# Designing a minibinder against a LytTR family regulator

A phenylalanine in a loop just beyond a helix offers its aromatic ring to the binder at this site. The target is a LytTR family transcriptional regulator from Paenibacillus, possibly a single domain of it, and the binder is a 70-residue minibinder with one strand and two helices. Every structure and every effect on binding here is a computer model's judgment, not a measurement.

Target sequence: MKIRVQIDESIEEDEIIIRSRELNAEIQRLLEQIQLLQQFTLRHMIGTAEDRQYVLDVKDISYFETQGDYVYAVQGRKQYRLSFRLYELEQQLPQDRFMRISKSVILNIGNIAHIEPTLGTPFLAKLRDGAESVYISRQYIKALRHKIMGG

Starting binder: MKRKNYIDLRVYVSLLDKIMYYHARLEEIAQEILRVGEGADELIKEWYETNAKFMKAKAELKKLIEEALQ

Structure prediction before any mutation:
């Protein structure tokens, strides 16, 4: 079996294309594993606050933010330092729930109360859980709107 | 060189099986940390070690796919 990957920055959503002469048992098993792979994301993670380590439930995190040399998980009015870089989090978070919205922020899109334009070009996400509002960079707003409206 | 860059399906599935295993293990360790509460330092260490293996398996699968492009 041959696997080919093509990078196309113009697409809105990543695709998996399987070309085969027939749908055999190996292809069926592969399809099932691909579907399951999209579900292999963290449900819990470890964060640090005041030199204590906590088990965080990923679904309760409002957003992740880079602050200086560290990435923090923000949960309401609390924040926890993580041992992950932002790109490592992107690979482990449920993509139907979390999305990168700037170079420094990954947002729980299920936590968005509403999105407001600002006087400039960035948009502001107001959050349901009382966490600080976060700005959505111009390059991410189109993809975010698609995910919210399409999904 | 589309035809020259391909992967054995069994290798691909083997990596998926590792990802599934470590994913389940991460949740098991997290649940045990929650149950024990204070003094869970060894479990926290195991969680980080298991997470590293999980990320490595996912990175290996990604690399395998990317090499098929070349």
């Amino acid at each position: 079996m041959k696997i080919r990957v093509q990078i196309d920055e113009s697409i809105e959503e990543d695709e998996i294309i399987i070309r085969s002469r027939e749908l055999n048992a190996e292809i069926q098993r592969l399809l099932e594993q691909i579907q399951l792979l999209q579900q292999f994301t963290l449900r819990h993670m470890i964060g640090t606050a005041e030199d204590r380590q906590y088990v965080l439930d990923v679904k309760d995190i409002s957003y992740f933010e880079t602050q200086g040399d560290y990435v923090y998980a923000v949960q309401g009015r609390k924040q926890y330092r993580l041992s992950f870089r932002l790109y490592e989090l992107e690979q482990q978070l449920p993509q139907d729930r979390f999305m990168r919205i700037s170079k420094s922020v990954i947002l729980n899109i299920g936590n968005i109360a509403h999105i407001e334009p600002t006087l400039g070009t960035p948009f502001l996400a107001k959050l349901r859980d009382g966490a600080e509002s976060v700005y959505i960079s111009r390059q991410y707003i189109k993809a975010l709107r698609h995910k919210i409206m399409g999904g | 060189m589309k035809r020259k860059n391909y992967i054995d399906l069994r290798v691909y599935v083997s990596l998926l099986d590792k990802i599934m295993y470590y994913h389940a293990r991460l949740e098991e360790i997290a649940q045990e940390i929650l149950r024990v509460g204070e003094g869970a330092d060894e479990l926290i260490k195991e969680w980080y070690e298991t997470n590293a293996k999980f990320m490595k398996a996912k990175a290996e699968l990604k690399k395998l796919i990317e090499e098929a492009l070349q």

At the start, binder I19, M20, H23 and F54 surround that phenylalanine, target F40. Binder E27 and A30 meet target H44, while binder W47 lies against target L42, M45, I46 and F84. Each trial mutates the incumbent, the best binder so far, and mutations carry forward only when the variant replaces it.

Trial 1. K to H at position 2 and Q to E at position 31 leave the modelled chance of binding about the same. Position 2 has no lasting target contact in either form, and position 31 gives up only a faint touch on target H44, so little is at stake.

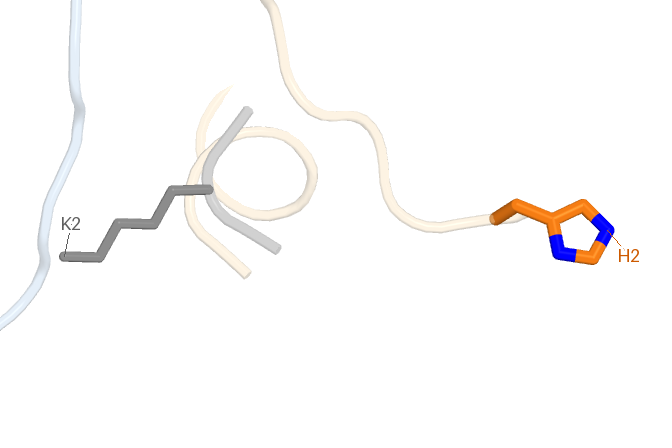
K to H at position 2, with the old binder overlaid on the new pose, the old side chain gray and the new orange; target residues, otherwise blue, are too distant to appear. Throughout, dashed lines are the polar contacts of just the one model drawn; some don't hold up in repeat predictions, and the text doesn't count them.

Trial 2. M to P at position 20 and L to K at position 69 make binding more likely, by the model, and give a new incumbent. Proline keeps the contact with target F40 and adds L37, while position 69 moves from target V5 to L23. The pose shifts, bringing binder L9, Y12 and K58 to target I16, I34 and Q38 respectively. This resettling may explain the gain, but neither mutation can be credited alone.

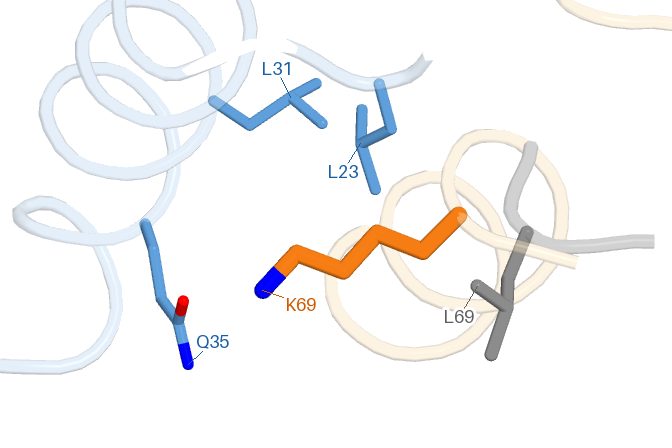
L to K at position 69 near target L23, L31 and Q35, with the old binder overlaid on the new pose.

Trial 3. With N to K at position 5, the binder is predicted to be about as likely to bind. The loop asparagine only grazes target I18, and lysine finds no regular partner.

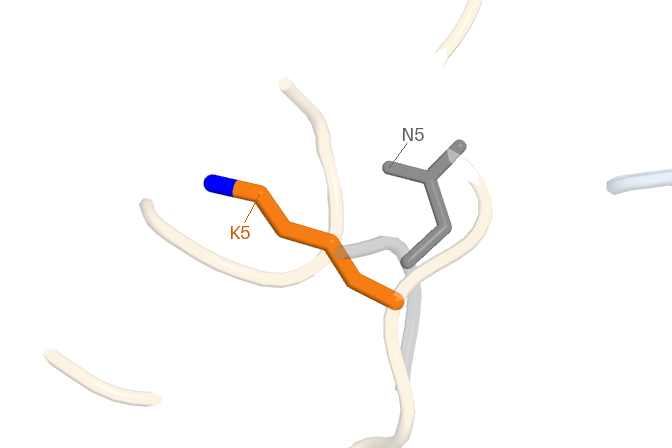
N to K at position 5, with the old binder overlaid on the new pose and no target residue nearby.

Trial 4. F to E at position 54 and L to Y at position 61 make binding less likely, by the model. Glutamate nearly loses target F40, plausibly because a charged group replaces an aromatic partner poorly. Position 61 moves from target L37 and Q38 to I34 and Q35. In the altered pose, binder Y48 gains a hydrogen bond to the backbone of target I46, but the new packing of binder L9, Y12 and P20 from trial 2 disappears.

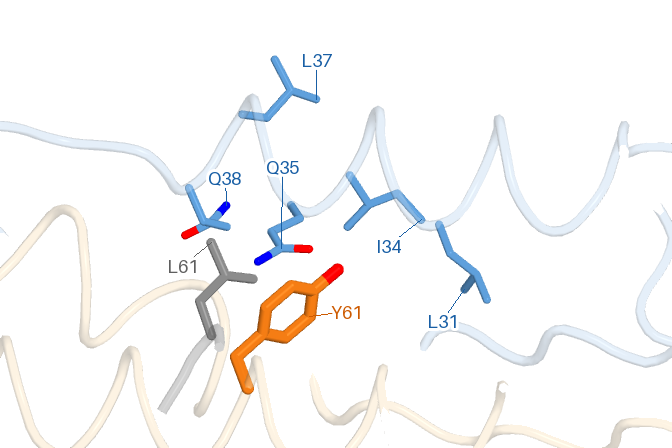
L to Y at position 61 beside target I34, Q35, L37 and Q38.

Trial 5. After A to N at position 30, the model finds binding far less likely. Alanine sits against target H44, whereas the variant cannot be placed reliably. There may be no room here for much more than a methyl group.

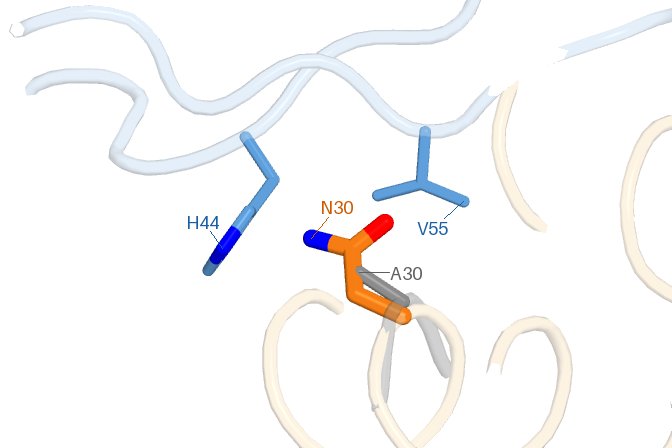
A to N at position 30, overlaid on the earlier pose beside target H44 and V55.

Trial 6. L to F at position 61 and K to G at position 69 lower the predicted likelihood of binding. Phenylalanine retains target L37 but loses Q38, and glycine leaves target L23, only brushing I3 and R4. As the pose moves, binder L9 loses target I16 and binder K58 loses its hydrogen bonds with target Q38. Taken with trial 4, this hints that rings fit poorly at position 61, though neither is tested alone.

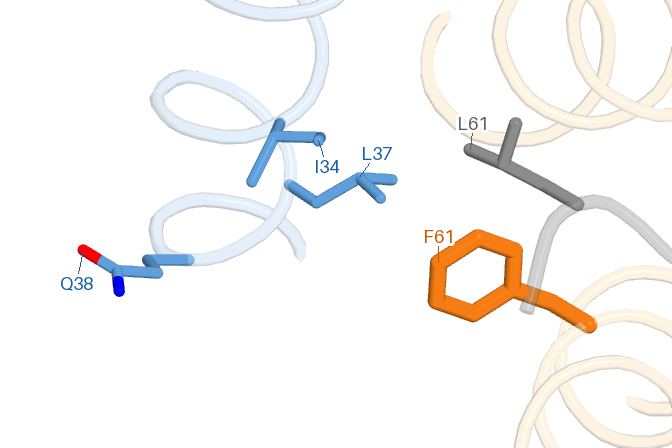
L to F at position 61 beside target I34, L37 and Q38.

Trial 7. E to V at position 27 and K to S at position 58 yield a design less likely to bind, by the model. Valine trades a hydrogen bond to target H44 for packing against R43. Lysine reaches the backbone of target Q38, F40 and Q91, whereas serine, presumably too short, holds nothing. Binder I65 gains target Q38, but binder L16 and N51 lose contacts. Either mutation could be responsible.

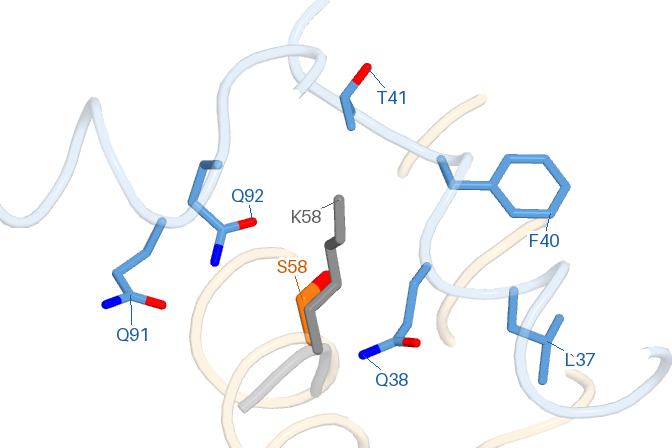
K to S at position 58 among target Q38, F40, Q91 and Q92.

Trial 8. With A to L at position 30 and I to T at position 44, predicted binding becomes far less likely. The original residues touch target H44 and Q53 respectively, and the variant has no dependable pose. Crowding at position 30 would explain the results for both polar asparagine and nonpolar leucine, although threonine may contribute here.

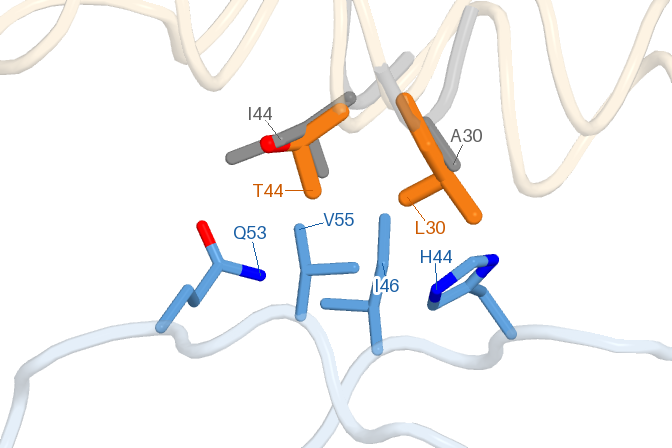
A to L at position 30 and I to T at position 44, overlaid on the earlier pose near target H44, I46, Q53 and V55.

Trial 9. N to I at position 5 and I to F at position 19 reduce the modelled chance of binding. Position 5 now reaches target L31, while position 19 keeps target F40 but exchanges L37 for Q38. Binder P20 and L61 also lose target L37, suggesting that the hydrophobic cluster around that leucine matters.

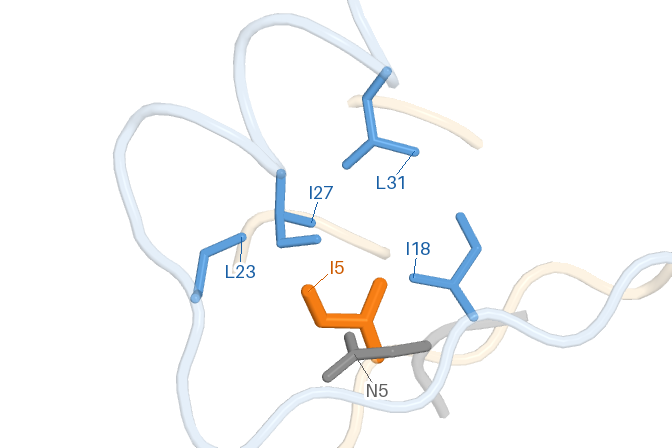
N to I at position 5 near target I18, L23, I27 and L31.

Trial 10. N to I at position 51 and K to Y at position 62 make little difference to the predicted likelihood of binding. Isoleucine keeps target F84 and adds L42, but cannot hydrogen-bond to Q92. Binder K58 takes over that bond in a shifted pose, perhaps helping to offset contacts lost elsewhere. Position 62 only skims target Q38 in either form.

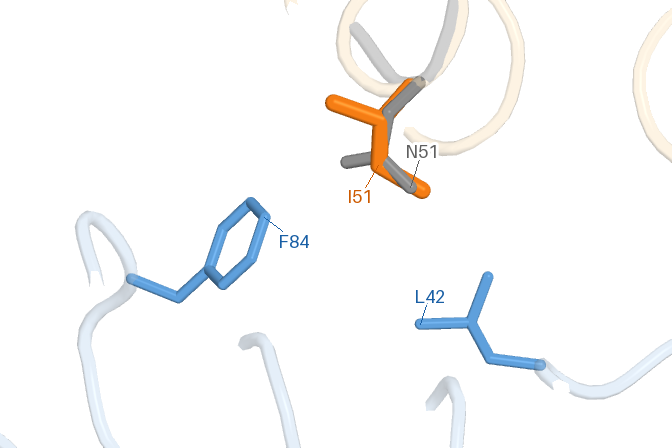
N to I at position 51 beside target L42 and F84, with the old binder overlaid on the new pose.

Trial 11. N to F at position 5 and W to I at position 47 leave the design far less likely to bind, by the model. Phenylalanine gains packing against target I18, L23 and I27, but position 47 loses target L42, M45 and F84, keeping only I46. Hydrogen bonds to target Q91 and Q92 also go. Probably isoleucine cannot cover the surface spanned by the broad indole ring.

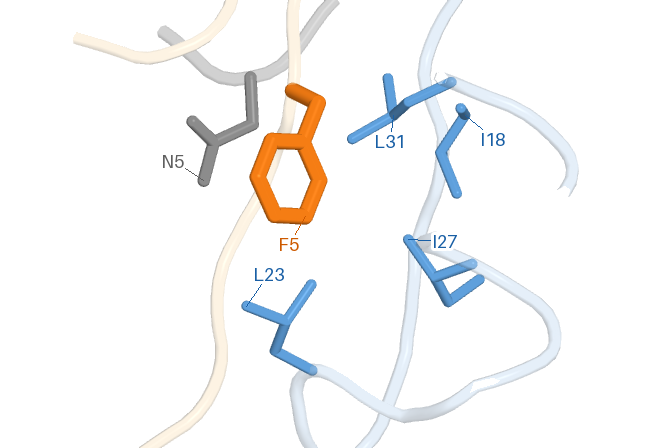
N to F at position 5 near target I18, L23, I27 and L31.

Trial 12. Given Q to W at position 31, the model considers binding about equally likely. A glancing touch on target H44 becomes full packing, a reminder that extra contact need not improve a design.

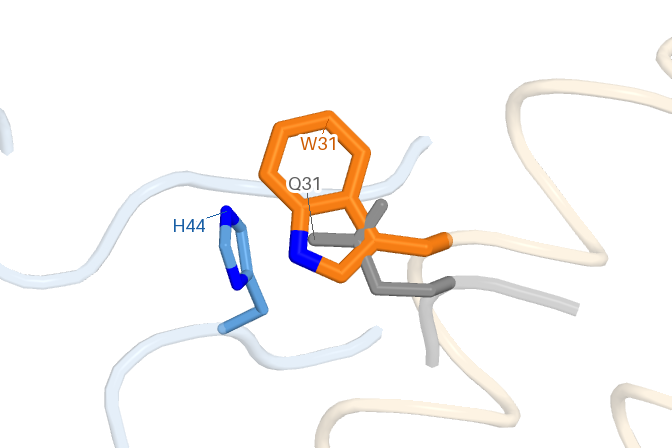
Q to W at position 31 beside target H44.

Trial 13. A to L at position 68 raises the predicted likelihood of binding, and the variant becomes the incumbent. Alanine scarcely reaches target L31, whereas leucine rests on both L31 and I34. Covering this hydrophobic face of the target helix seems to outweigh some lost contact between binder K58 and target Q38.

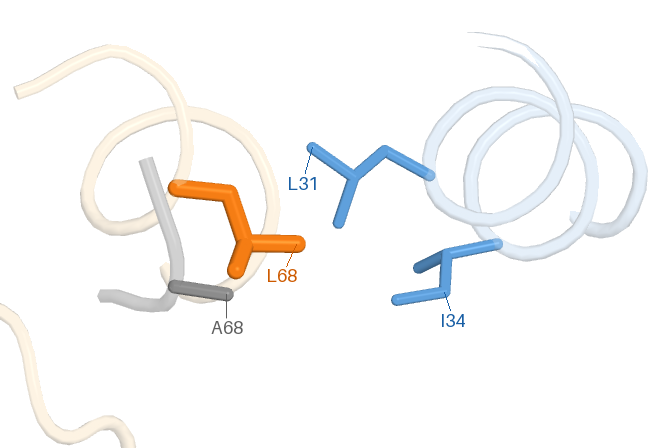
A to L at position 68 beside target L31 and I34.

Trial 14. H to N at position 23 and K to L at position 69 leave binding about as likely, by the model. Asparagine loses packing against target T41 but preserves the hydrogen bond to its backbone and the contact with target F40, which may be enough. Leucine lightly touches target L31 and Q35, and binder W47 picks up target L42.

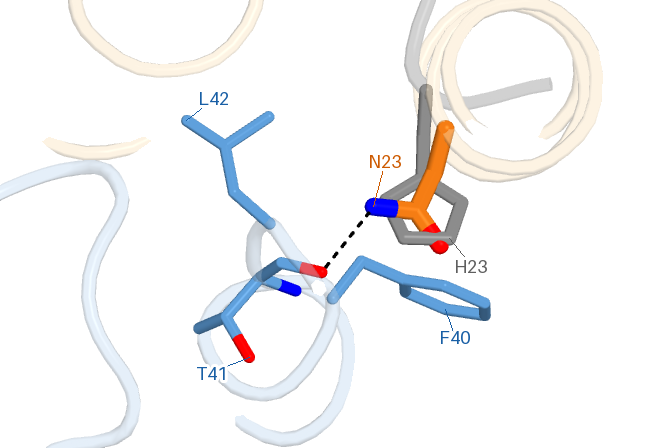
H to N at position 23 beside target F40, T41 and L42.

Trial 15. After Y to F at position 48 and L to A at position 68, binding is predicted to be less likely. Either ring at position 48 meets target I46, but alanine gives up target L31 and I34, and binder N51 loses its bond to target Q92. Reversing trial 13 probably accounts for the decline, though the missing hydroxyl could also matter.

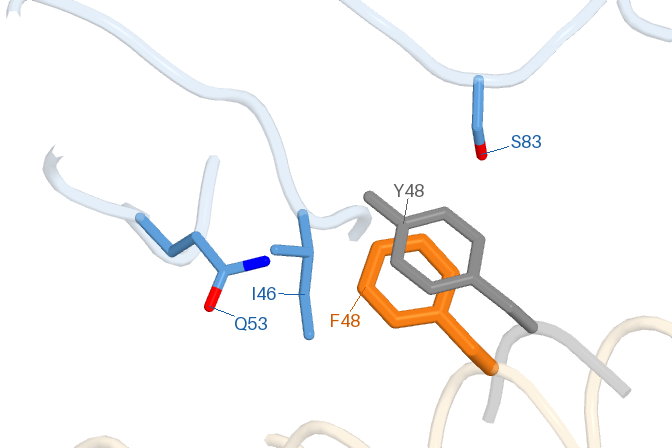
Y to F at position 48 near target I46, Q53 and S83.

Trial 16. E to Y at position 27 and W to V at position 47 make binding far less likely, by the model. The incumbent uses these residues to hydrogen-bond to target H44 and cover M45, I46 and F84, and no trustworthy pose emerges without them. Like trial 11, this points to the tryptophan without isolating it.

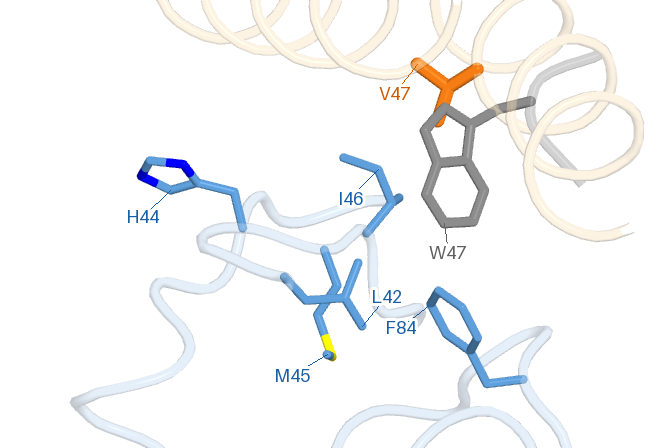
W to V at position 47, overlaid on the earlier pose near target L42, H44, M45, I46 and F84.

Trial 17. V to I at position 11 and I to L at position 65 produce a new incumbent, more likely to bind by the model. Position 11, previously unengaged, forms a backbone hydrogen bond with target I16, and position 65 moves from target Q38 to Q35. The pose shifts: binder Y12 leaves target I34, binder Y6 meets target R21, and binder N5 and I7 pair backbones with target E22 and S20. This strand pairing plausibly supplies the gain, but the contacts do not reveal how such conservative mutations promote it.

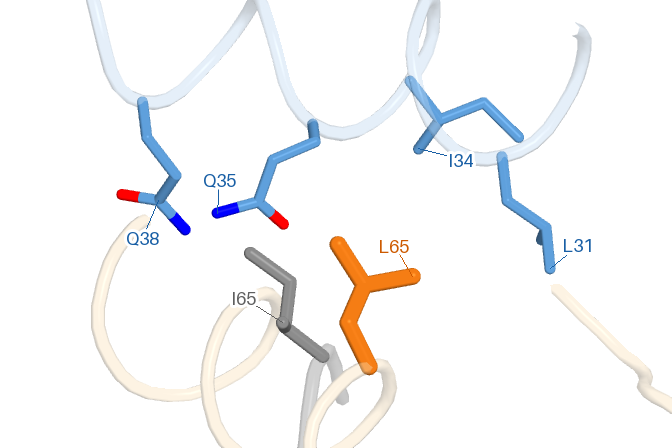
I to L at position 65 near target L31, I34, Q35 and Q38.

Trial 18. K to L at position 69 leaves the modelled chance of binding essentially unchanged. Lysine has no stable partner, while leucine lies against target L31 and Q35. The contacts do not explain why this brings no benefit.

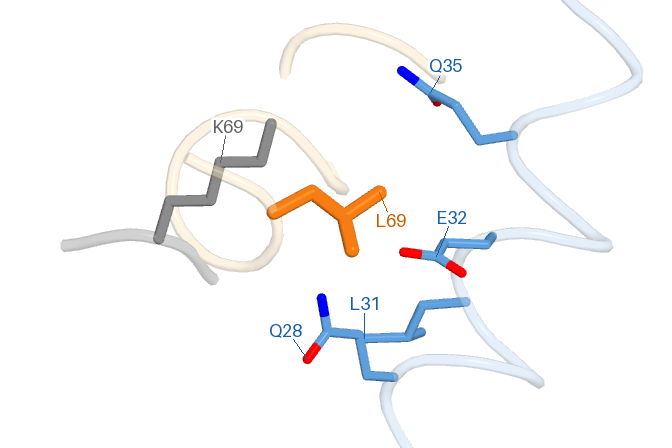
K to L at position 69 near target Q28, L31, E32 and Q35, with the old binder overlaid on the new pose.

The best design is the incumbent from trial 17, which differs from the start by carrying I11, P20, L65, L68 and K69. The model is confident in its interface and finds it far more likely to bind than the starting binder.

Final binder: MKRKNYIDLRIYVSLLDKIPYYHARLEEIAQEILRVGEGADELIKEWYETNAKFMKAKAELKKLLEELKQ

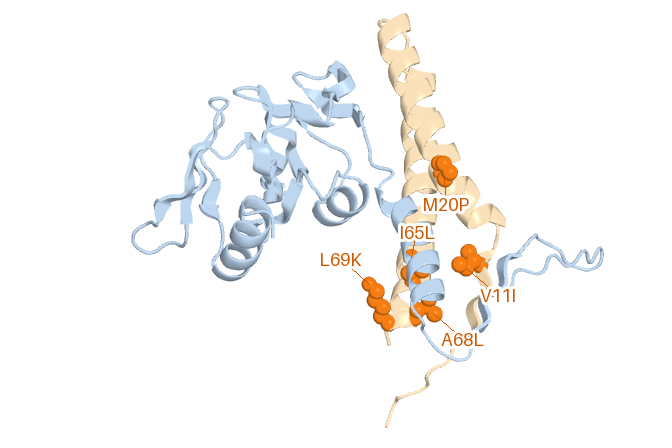
The final complex, with the target pale blue, the binder pale orange and side chains that differ from the start as orange spheres.

The predictions favor a binder that covers target M45, I46 and F84 with a broad aromatic side chain at position 47, and fits a small alanine at position 30 against target H44. Around target L37 and F40 they favor hydrophobic packing from binder I19, P20, F54 and L61, supported by hydrogen bonds from binder E27 to target H44 and from a long lysine at position 58 to the target backbone. They also favor leucine at position 68 over target L31 and I34, and a binder strand paired along target I16 to S20.

Binder positions 2, 31 and 69 appear tolerant, and added packing at the latter two earns no predicted gain. The clearest things to avoid are enlarging position 30 and shrinking position 47. Rings at positions 19 and 61, a negative charge at 54 and a short side chain at 58 also look unfavorable in the model, although these warnings, like the one for position 47, rest on paired mutations.